The nanobody covers a patch of the target where an exposed stretch of helix meets neighbouring loops. The patch is mixed in character: an aromatic ring and aliphatic side chains offer greasy contact, while charged and polar groups, along with exposed backbone, offer partners for hydrogen bonds and salt bridges. The target is the recombinase XerD from Cyanophyceae, possibly only one domain of it. Every structure and every outcome here is a structure prediction model's opinion of the interface; nothing has been measured at the bench.

Target sequence: MTKLPPRKLPNSDRRDREFLYLHEVDALITACRQTRTPIRNQALIMLLFCQALQPSEICWLRWCDLNSTANSLLVVRNRSKSLRLQPQVVVNQQLLCLAEIEILQGLVQLSKTDWILESERKQRLSDRSLHHIVQQAGVVAGLPFPVHPYMLRRSGLYYRAALLLQSANLSLHECCLLWNYYATSSAMPASFQLEYQAINRKREETFLLTFEQIKAFSGISADENIIDYLLGAYLLFPHLQEIPKDYWLTPSHWRSKTLPKTSRTAFARIR

Starting nanobody sequence: QVQLQESGGGLVQPGGSLRLSCAASGTTLSRMNMGWYRQAPGKERELVASILPDGNINYAESVEGRFTISRDNVKNTLYLQMNSLKPEDTAMYYCRDRFSRSWGQGTQVTVSS

The two are predicted to dock like this:
């Protein structure tokens, strides 16, 4: 069974959610304005989404990880993984959006520690407190399911994958073909083999670069999980050329779109 | 190139005072988010005081009321006035831009009973 990004619309279904739509992320940020620490909690949601962070990654951010001249953030992927998980530690420089820069400029004014996210007791914010803050924001926002930080990371990865696909001008069909070649070279259906032979080598190089960019950004080691984000991005963002580069500049574009029943058959065949 | 030099540390008895200095060159301190940090033996570095370009000042709870951060824009120098010193204040003290990854040599403060 393939892991399709949207399983069902949330308002009519009480099933668990794996990700959030952009308007739901927006609702969480708005809900944070009503909390005791509104600047910190907004920064928390924005960073989890825009930088696609795990709790173990965001809770250890320090102000020195912020490069105010380059408007970038040093992100250490898989920082707290134990030896039994054995993932590779990856260090990334990731650009901040304008909304993140503005909220972080406000947050530093309040900061009494070296931690970007600090507790009300002026210590590093714990993973448990992070989970509680996100869950409570979901309750205040009126979302009909419990919200978990991992949902924000997953949504952020889909958004980033969509931006990379837009920049690369790759089609869903090209991604499906090229993934099948690399994943199943001897088991590829004959029709895919013929279409693969027709693909320009420059398009193949573009796909490989795009794949490696999301892999490096995310810190994910399993290639099948990377392809899920690339293919799922077409489901969440059916018109890639309309994706806002600054999330908070054009949120209305997402509200006017229904999720397409895009190539579900092709998407399912590849997974 | 930004260069910061800490000075003013020393040995002092409990209840005493010291003033630490941080002389800057290659930059204008009034445009930076500056902080004093300390590291006690066997412990992690911690921020003890900060001053922002707009003059906003923050202190760690452990030093509030006893330490005063200030900036002399003419001399381009950051200060930390430390009063009512306790043995727990014994540490290597550093000045740093809060957004910098680099650390200077620091200045040692020792409060012995």
């Amino acid at each position: 069974m393939t892991k399709l990004p949207p399983r069902k619309l949330p308002n009519s279904d009480r099933r668990d959610r794996e990700f959030l739509y952009l308007h739901e992320v927006d609702a969480l940020i708005t809900a944070c304005r009503q909390t005791r620490t509104p600047i910190r909690n907004q920064a928390l949601i924005m960073l989890l989404f825009c930088q696609a962070l795990q709790p173990s990654e965001i809770c250890w951010l320090r102000w020195c990880d912020l490069n105010s001249t380059a408007n970038s953030l040093l992100v250490v992927r898989n920082r707290s993984k134990s030896l039994r998980l054995q993932p590779q530690v990856v260090v990334n420089q990731q650009l901040l959006c304008l909304a993140e820069i503005e909220i972080l400029q406000g947050l530093v004014q309040l900061s009494k520690t070296d931690w970007i996210l600090e507790s009300e007791r002026k210590q590093r914010l714990s993973d448990r407190s992070l989970h509680h803050i996100v869950q409570q924001a979901g309750v205040v926002a009126g979302l009909p399911f419990p919200v978990h930080p991992y949902m924000l990371r997953r949504s952020g990865l889909y958004y980033r994958a969509a931006l990379l696909l837009q920049s690369a001008n790759l089609s869903l069909h090209e991604c499906c073909l090229l993934w099948n070649y690399y994943a199943t070279s001897s088991a590829m259906p004959a029709s895919f083999q013929l279409e693969y032979q027709a693909i320009n080598r420059k398009r193949e190089e573009t796909f490989l670069l795009t794949f490696e960019q999301i892999k490096a950004f995310s810190g994910i080691s399993a290639d099948e999980n990377i392809i899920d984000y690339l293919l799922g991005a077409y489901l969440l963002f059916p018109h890639l050329q309309e994706i806002p580069k600054d999330y908070w500049l054009t949120p209305s574009h997402w509200r006017s779109k229904t999720l397409p029943k895009t190539s579900r058959t092709a998407f399912a065949r590849i997974r | 190139q930004v260069q910061l030099q800490e000075s003013g540390g020393g040995l002092v008895q409990p209840g005493g005072s010291l003033r630490l200095s941080c002389a800057a060159s290659g930059t204008t301190l009034s445009r930076m988010n500056m902080g004093w940090y300390r590291q006690a033996p066997g412990k992690e570095r911690e921020l003890v005081a900060s001053i922002l370009p707009d003059g906003n000042i923050n202190y760690a709870e452990s030093v509030e009321g006893r330490f005063t951060i200030s900036r002399d824009n003419v001399k381009n120098t950051l200060y930390l006035q430390m009063n009512s010193l306790k043995p727990e204040d014994t540490a290597m003290y550093y000045c740093r831009d809060r957004f910098s990854r680099s650390w200077g040599q620091g200045t040692q403060v020792t409060v012995s009973s």

Residues are numbered sequentially along each chain, so the nanobody numbers do not follow an antibody scheme.

On the target, Trp63, Cys64, Val108, Gln109 and Leu110 lie in helices, and Arg62, Leu66, Ser111, Lys112, Thr113, Asp114 and Lys122 lie in loops. In the starting nanobody, CDR2 works mainly around target Gln109: Leu52 packs on Val108 and Gln109, while Asp54, Asn56 and Asn58 hydrogen-bond to Gln109. CDR3 reaches the rest. Arg96 forms a salt bridge with target Asp114, Arg98 makes several hydrogen bonds, Phe99 sits against Trp63, Leu66 and Val108, and Arg101 pairs with Asp65. From the framework, Tyr37 hydrogen-bonds to Asp114 and Leu47 packs on Thr113.

## Candidate 1: Leu52Ser and Asn58Tyr

Both substitutions fall in CDR2. Leu52 lies against target Val108 and Gln109; Asn58 hydrogen-bonds to the backbone of Gln109 and packs on Lys112. Predicted affinity is lower, so the parent sequence stays as it is. The model does not place either new side chain reliably. One likely factor is that Ser, small and polar, cannot replace the greasy contact Leu52 makes with Val108, though the pair cannot be separated here.

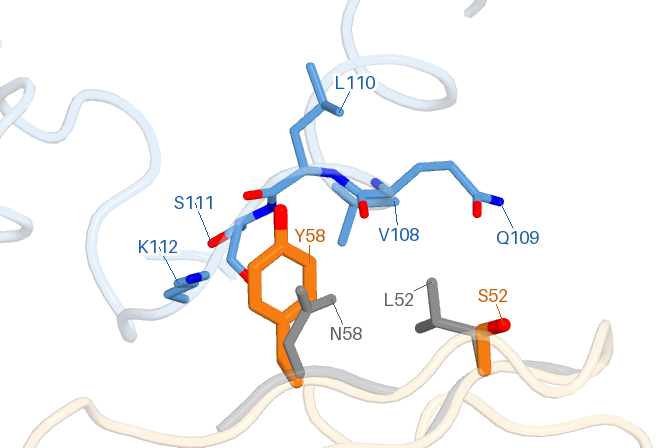
Close-up of Leu52Ser and Asn58Tyr laid onto the earlier design's pose, with the old side chains gray, the new ones orange and target residues Val108, Gln109, Leu110, Ser111 and Lys112 blue. Dashes in these pictures mark polar contacts in a single prediction; some don't hold up in repeat predictions, and the text doesn't count them.

## Candidate 2: Asn58Arg

This substitution stands alone. Asn58 is again the residue that bonds to the backbone of target Gln109 and rests on Lys112. Computed binding goes down, and the parent sequence is kept. Arg58 has no trustworthy modelled position. Arg is much bulkier than Asn, as Tyr is, so a plausible reading is that this spot has little room for a large side chain; Arg also brings positive charge towards Lys112.

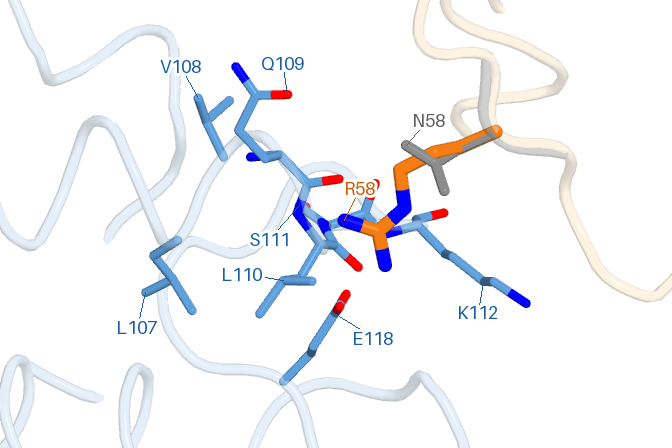
Close-up of Asn58Arg laid onto the earlier design's pose, near target residues Leu107, Val108, Gln109, Leu110, Ser111, Lys112 and Glu118.

## Candidate 3: Asp54Asn, Asn56His and Ser100Lys

Two substitutions are in CDR2 and one in CDR3. Asp54 hydrogen-bonds to target Gln109, Asn56 bonds to both the side chain and the backbone of that same residue, and Ser100 only grazes Cys64. The trio is superior by the score and becomes the parent sequence. Yet the modelled contacts look thinner: Asn54 now just brushes Gln109, His56 packs against it, and Lys100 touches Cys64 as lightly as Ser did. These contacts do not explain the gain, and it cannot be assigned to any one of the three.

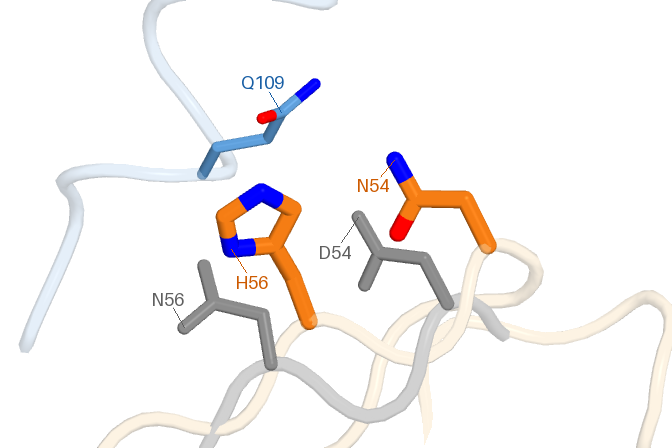
Close-up of Asp54Asn and Asn56His beside target Gln109.

## Candidate 4: His56Thr, Arg98Ile and Arg101Asn

His56 packs on target Gln109. Arg98 is the busiest residue in CDR3: its backbone hydrogen-bonds with the backbone of Cys64, and its side chain bonds to Ser111 and to the backbone of Thr113. Arg101 packs on Cys64 and forms a salt bridge with Asp65. The calculation strongly disfavors this combination, and the parent sequence stands. None of the three new side chains settles into a dependable position. Ile98 has no polar group to replace the side-chain bonds of Arg98, a probable contributor to a loss that all three substitutions share.

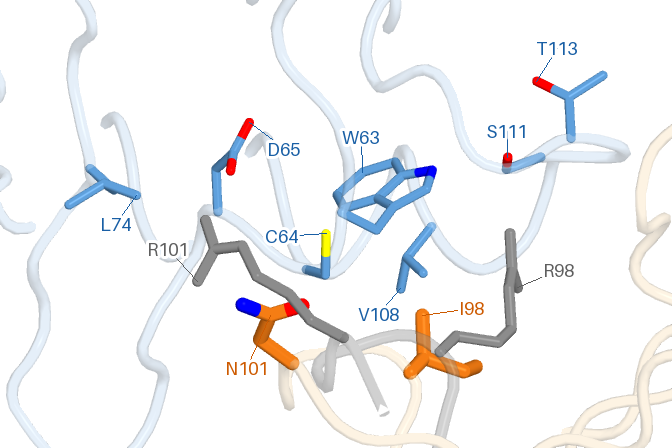
Close-up of Arg98Ile and Arg101Asn with target residues Trp63, Cys64, Asp65, Leu74, Val108, Ser111 and Thr113.

## Candidate 5: Leu52Ile, Asn54Leu and Arg98Ile

Here Leu52, packed on target Val108 and Gln109, gives way to a close relative. Asn54, which barely reaches Gln109, becomes greasy, and Arg98 again loses its polar side chain. Predicted affinity is much lower, leaving the parent sequence unchanged. The new side chains cannot be placed with confidence. The likeliest inference is once more the missing hydrogen bonds of Arg98 to Ser111 and Thr113, although the effects of Ile52 and Leu54 remain unresolved.

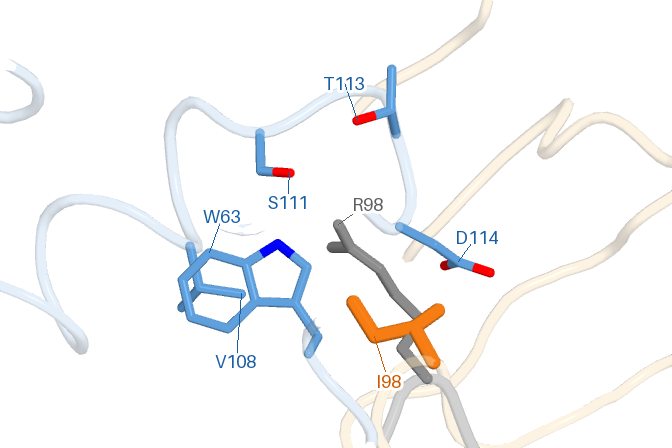
Close-up of Arg98Ile laid onto the earlier design's pose, with target residues Trp63, Val108, Ser111, Thr113 and Asp114.

## Candidate 6: Arg98Leu and Phe99Val

Two neighbours in CDR3 change together. Arg98 supplies the hydrogen bonds already described, while the ring of Phe99 packs against target Trp63, Leu66, Ser68 and Val108. Computed binding goes down by a large margin, so the parent sequence is retained. Neither replacement has a reliable pose. Leu98 cannot hydrogen-bond through its side chain, and Val99 is smaller than Phe and lacks its aromatic ring; either loss, or both, may be responsible.

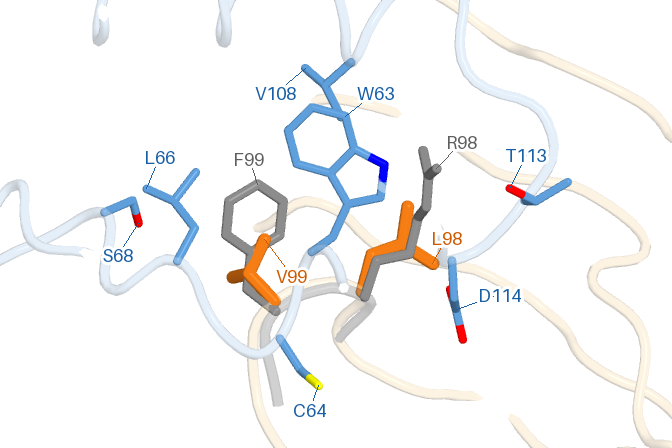
Close-up of Arg98Leu and Phe99Val laid onto the earlier design's pose, with target residues Trp63, Cys64, Leu66, Ser68, Val108, Thr113 and Asp114.

## Candidate 7: Leu52Glu, Asn58Tyr and Arg98Thr

Leu52 covers target Val108 and Gln109, Asn58 bonds to the backbone of Gln109, and Arg98 holds Ser111 and the backbone of Thr113. By the score this set is far inferior, and the parent sequence carries on. All three replacements lack a credible position. Thr98 is polar but short and uncharged, so it probably cannot span the distance Arg does; a charged Glu52 facing Val108 may add to the problem.

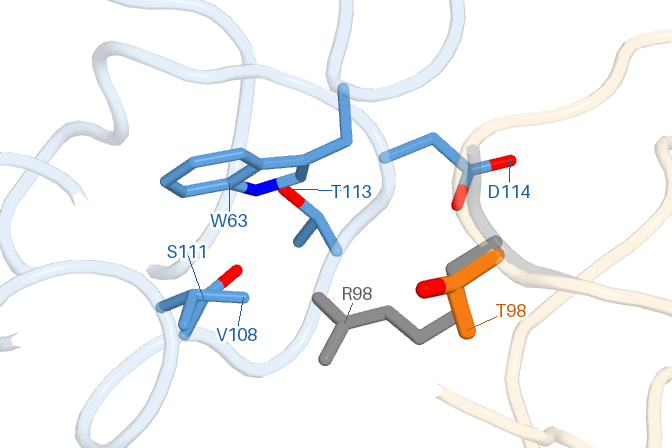
Close-up of Arg98Thr laid onto the earlier design's pose, with target residues Trp63, Val108, Ser111, Thr113 and Asp114.

## Candidate 8: Asn58Phe, Tyr59Phe and Arg101His

Asn58 bonds to the backbone of target Gln109, its neighbour Tyr59 only skims Lys112, and Arg101 pairs with Asp65 while packing on Cys64. The combination is heavily disfavored by the calculation, and the parent sequence remains. The model is unsure where any of the new side chains goes. Phe58 is both bulky and unable to hydrogen-bond through its side chain, which plausibly costs the contact with Gln109, but the other two changes may matter as well.

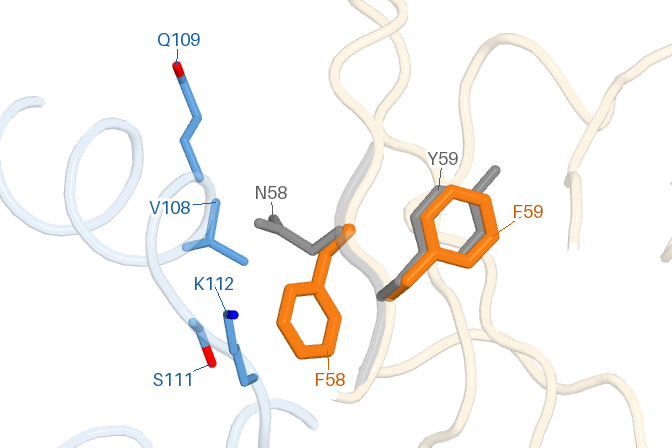
Close-up of Asn58Phe and Tyr59Phe laid onto the earlier design's pose, with target residues Val108, Gln109, Ser111 and Lys112.

## Candidate 9: Arg101Asn

Now Arg101 changes by itself, putting its salt bridge with target Asp65 and its packing on Cys64 at stake. Predicted affinity is lower, and the substitution is not carried forward. Asn101 has no firm modelled position. Because Asn is uncharged, it cannot form a salt bridge with Asp65, which is a reasonable explanation in this sequence.

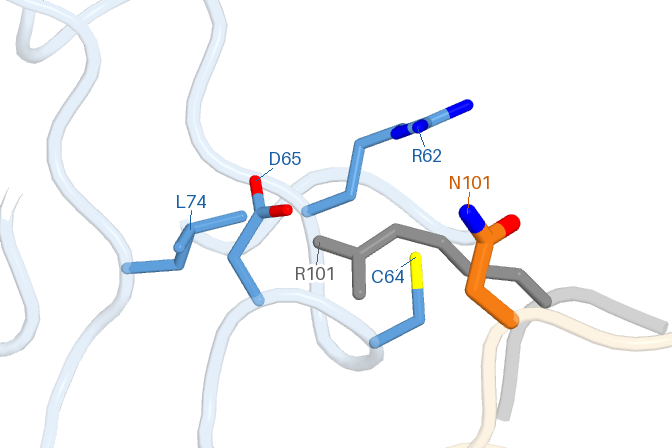
Close-up of Arg101Asn with target residues Arg62, Cys64, Asp65 and Leu74.

## Candidate 10: Asn33Met and Arg101Trp

Asn33, in CDR1, lightly touches target Val108; Arg101 keeps its contacts with Cys64 and Asp65. The pair fares far worse in computed binding, so the parent sequence holds. Neither Met33 nor Trp101 is placed convincingly. Trp is large but uncharged, so the salt bridge with Asp65 is again a likely loss, with the part played by Met33 unknown.

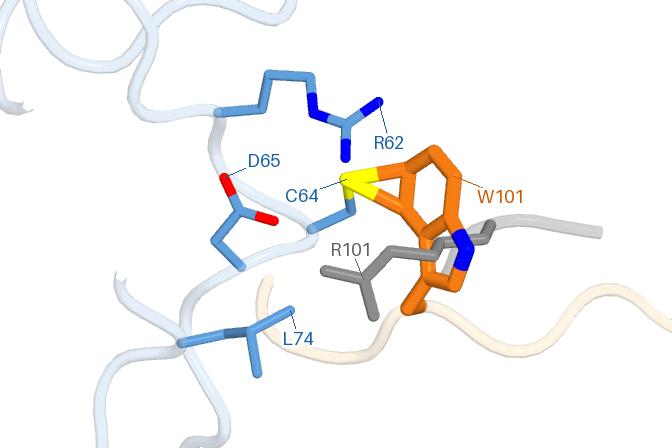
Close-up of Arg101Trp with target residues Arg62, Cys64, Asp65 and Leu74.

## Candidate 11: Tyr59Glu and Arg101Ile

Tyr59 makes only slight contact with target Lys112, and Arg101 pairs with Asp65. The score puts this version far below the parent sequence, which is kept. Both new side chains are poorly defined in the model. Ile101 offers neither charge nor polarity to Asp65, a probable cause; any attraction between Glu59 and Lys112 evidently does not rescue the design.

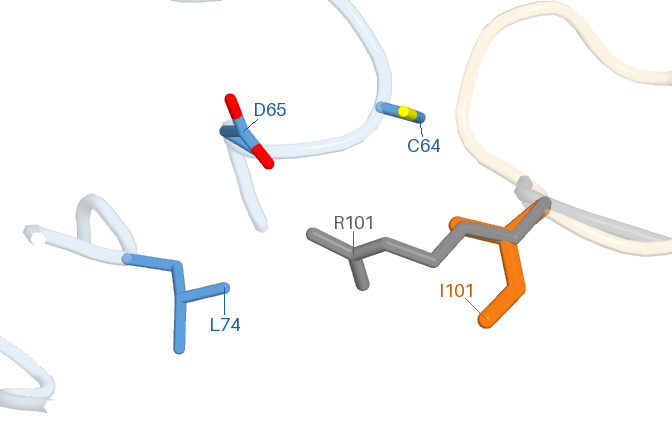
Close-up of Arg101Ile laid onto the earlier design's pose, with target residues Cys64, Asp65 and Leu74.

## Candidate 12: Pro53Glu

Pro53 sits in CDR2 and has no lasting contact with the target. Replacing it alone is favored by the calculation, and Glu53 joins the parent sequence. Glu53 makes no steady contact either, so the modelled interface offers no direct explanation for the gain.

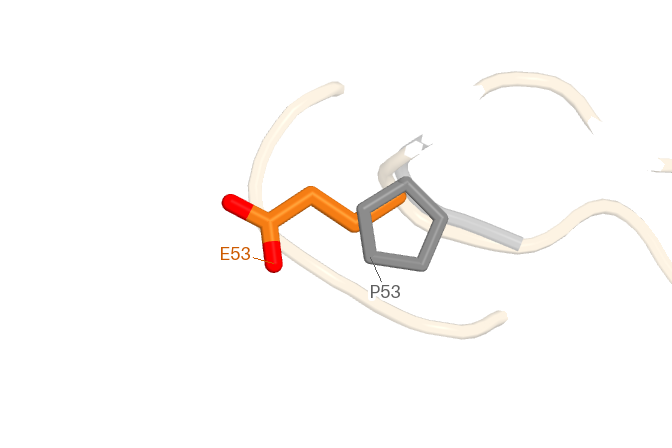
Close-up of Pro53Glu, with no target residue close enough to be drawn.

## Candidate 13: Lys100Ala and Arg101His

Lys100 grazes target Cys64. Arg101 packs on Cys64 and pairs with Asp65, but also lies near the like-charged Arg62. Computed binding is lower for the double substitution, and the parent sequence is unchanged. This time the new contacts are visible: Ala100 still grazes Cys64, while His101 packs on it and hydrogen-bonds to its backbone. The salt bridge with Asp65 is gone, and the new bond may not make up for it.

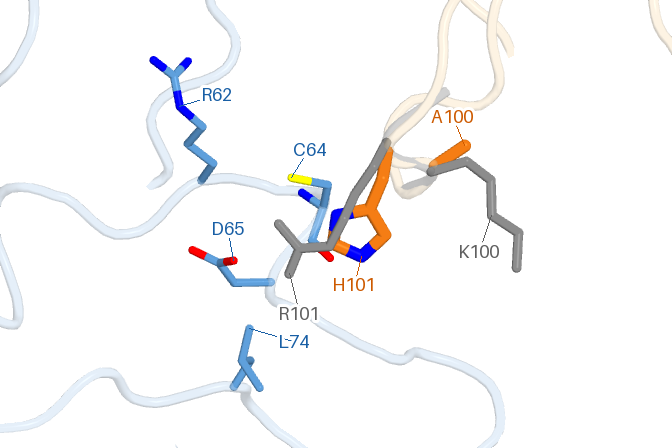
Close-up of Lys100Ala and Arg101His with target residues Arg62, Cys64, Asp65 and Leu74.

## Candidate 14: His56Asn and Arg101Asn

His56 packs on target Gln109 and hydrogen-bonds to its backbone; Arg101 has the same mixed surroundings of Asp65, Cys64 and Arg62. Together the substitutions raise predicted affinity, and both enter the parent sequence. Asn56 bonds to the side chain and backbone of Gln109, and the unchanged Asn54 gains a bond to Gln109 too. Asn101 keeps only its packing on Cys64. The added polar contacts around Gln109 may outweigh the lost salt bridge, but the two changes are not separated. Arg101Asn alone scores worse in a parent that has Pro53 and His56, so its effect seems to depend on context.

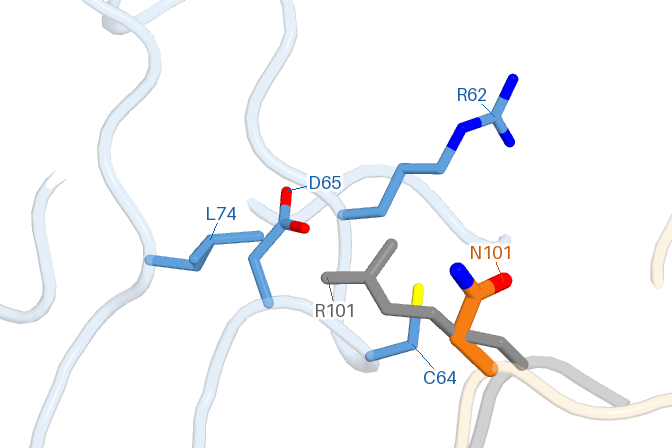
Close-up of Arg101Asn with target residues Arg62, Cys64, Asp65 and Leu74.

This last parent sequence is the best overall, with computed binding far above the start. It differs from the starting nanobody by Pro53Glu, Asp54Asn, Ser100Lys and Arg101Asn; position 56 has returned to Asn. The model has moderate confidence in its interface.

Final nanobody sequence: QVQLQESGGGLVQPGGSLRLSCAASGTTLSRMNMGWYRQAPGKERELVASILENGNINYAESVEGRFTISRDNVKNTLYLQMNSLKPEDTAMYYCRDRFKNSWGQGTQVTVSS

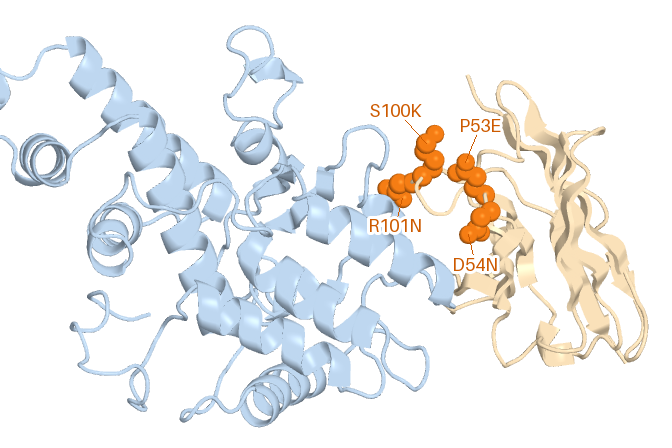
The whole final complex, with the target pale blue, the nanobody pale orange and the side chains that differ from the start shown as orange spheres.

## What this target wants from a binder

The predictions favor a compact polar cluster in CDR2 facing target Gln109. Asn at 58 is the clearest case: Arg alone lowers the score, and Tyr and Phe lose in combinations, so large side chains are best avoided there. Asn at 54 and 56 suits the final design, though His56 also appears in an improved parent, and neither position is tested alone. Beside them, Leu52 supplies greasy contact to Val108 and Gln109; Ser, Ile and Glu all lose there, always in company.

In CDR3, the predictions favor keeping Arg98, whose long, charged side chain bonds to Ser111 and the backbone of Thr113. Ile, Leu and Thr each accompany large losses, though never alone. An aromatic Phe99 against Trp63 also looks worth keeping, on the thinner evidence of one paired change. Arg96 and Tyr37, both meeting Asp114, and Leu47, packing near Thr113, are never varied, so their importance is inferred from contacts only.

Position 101 calls for caution. Arg can pair with Asp65 but sits near Arg62; Asn loses alone and succeeds later alongside Asn56, while His, Trp and Ile appear only in losing combinations. Finally, Glu53 improves the score without touching the target, a reminder that visible contacts do not account for everything the calculation rewards.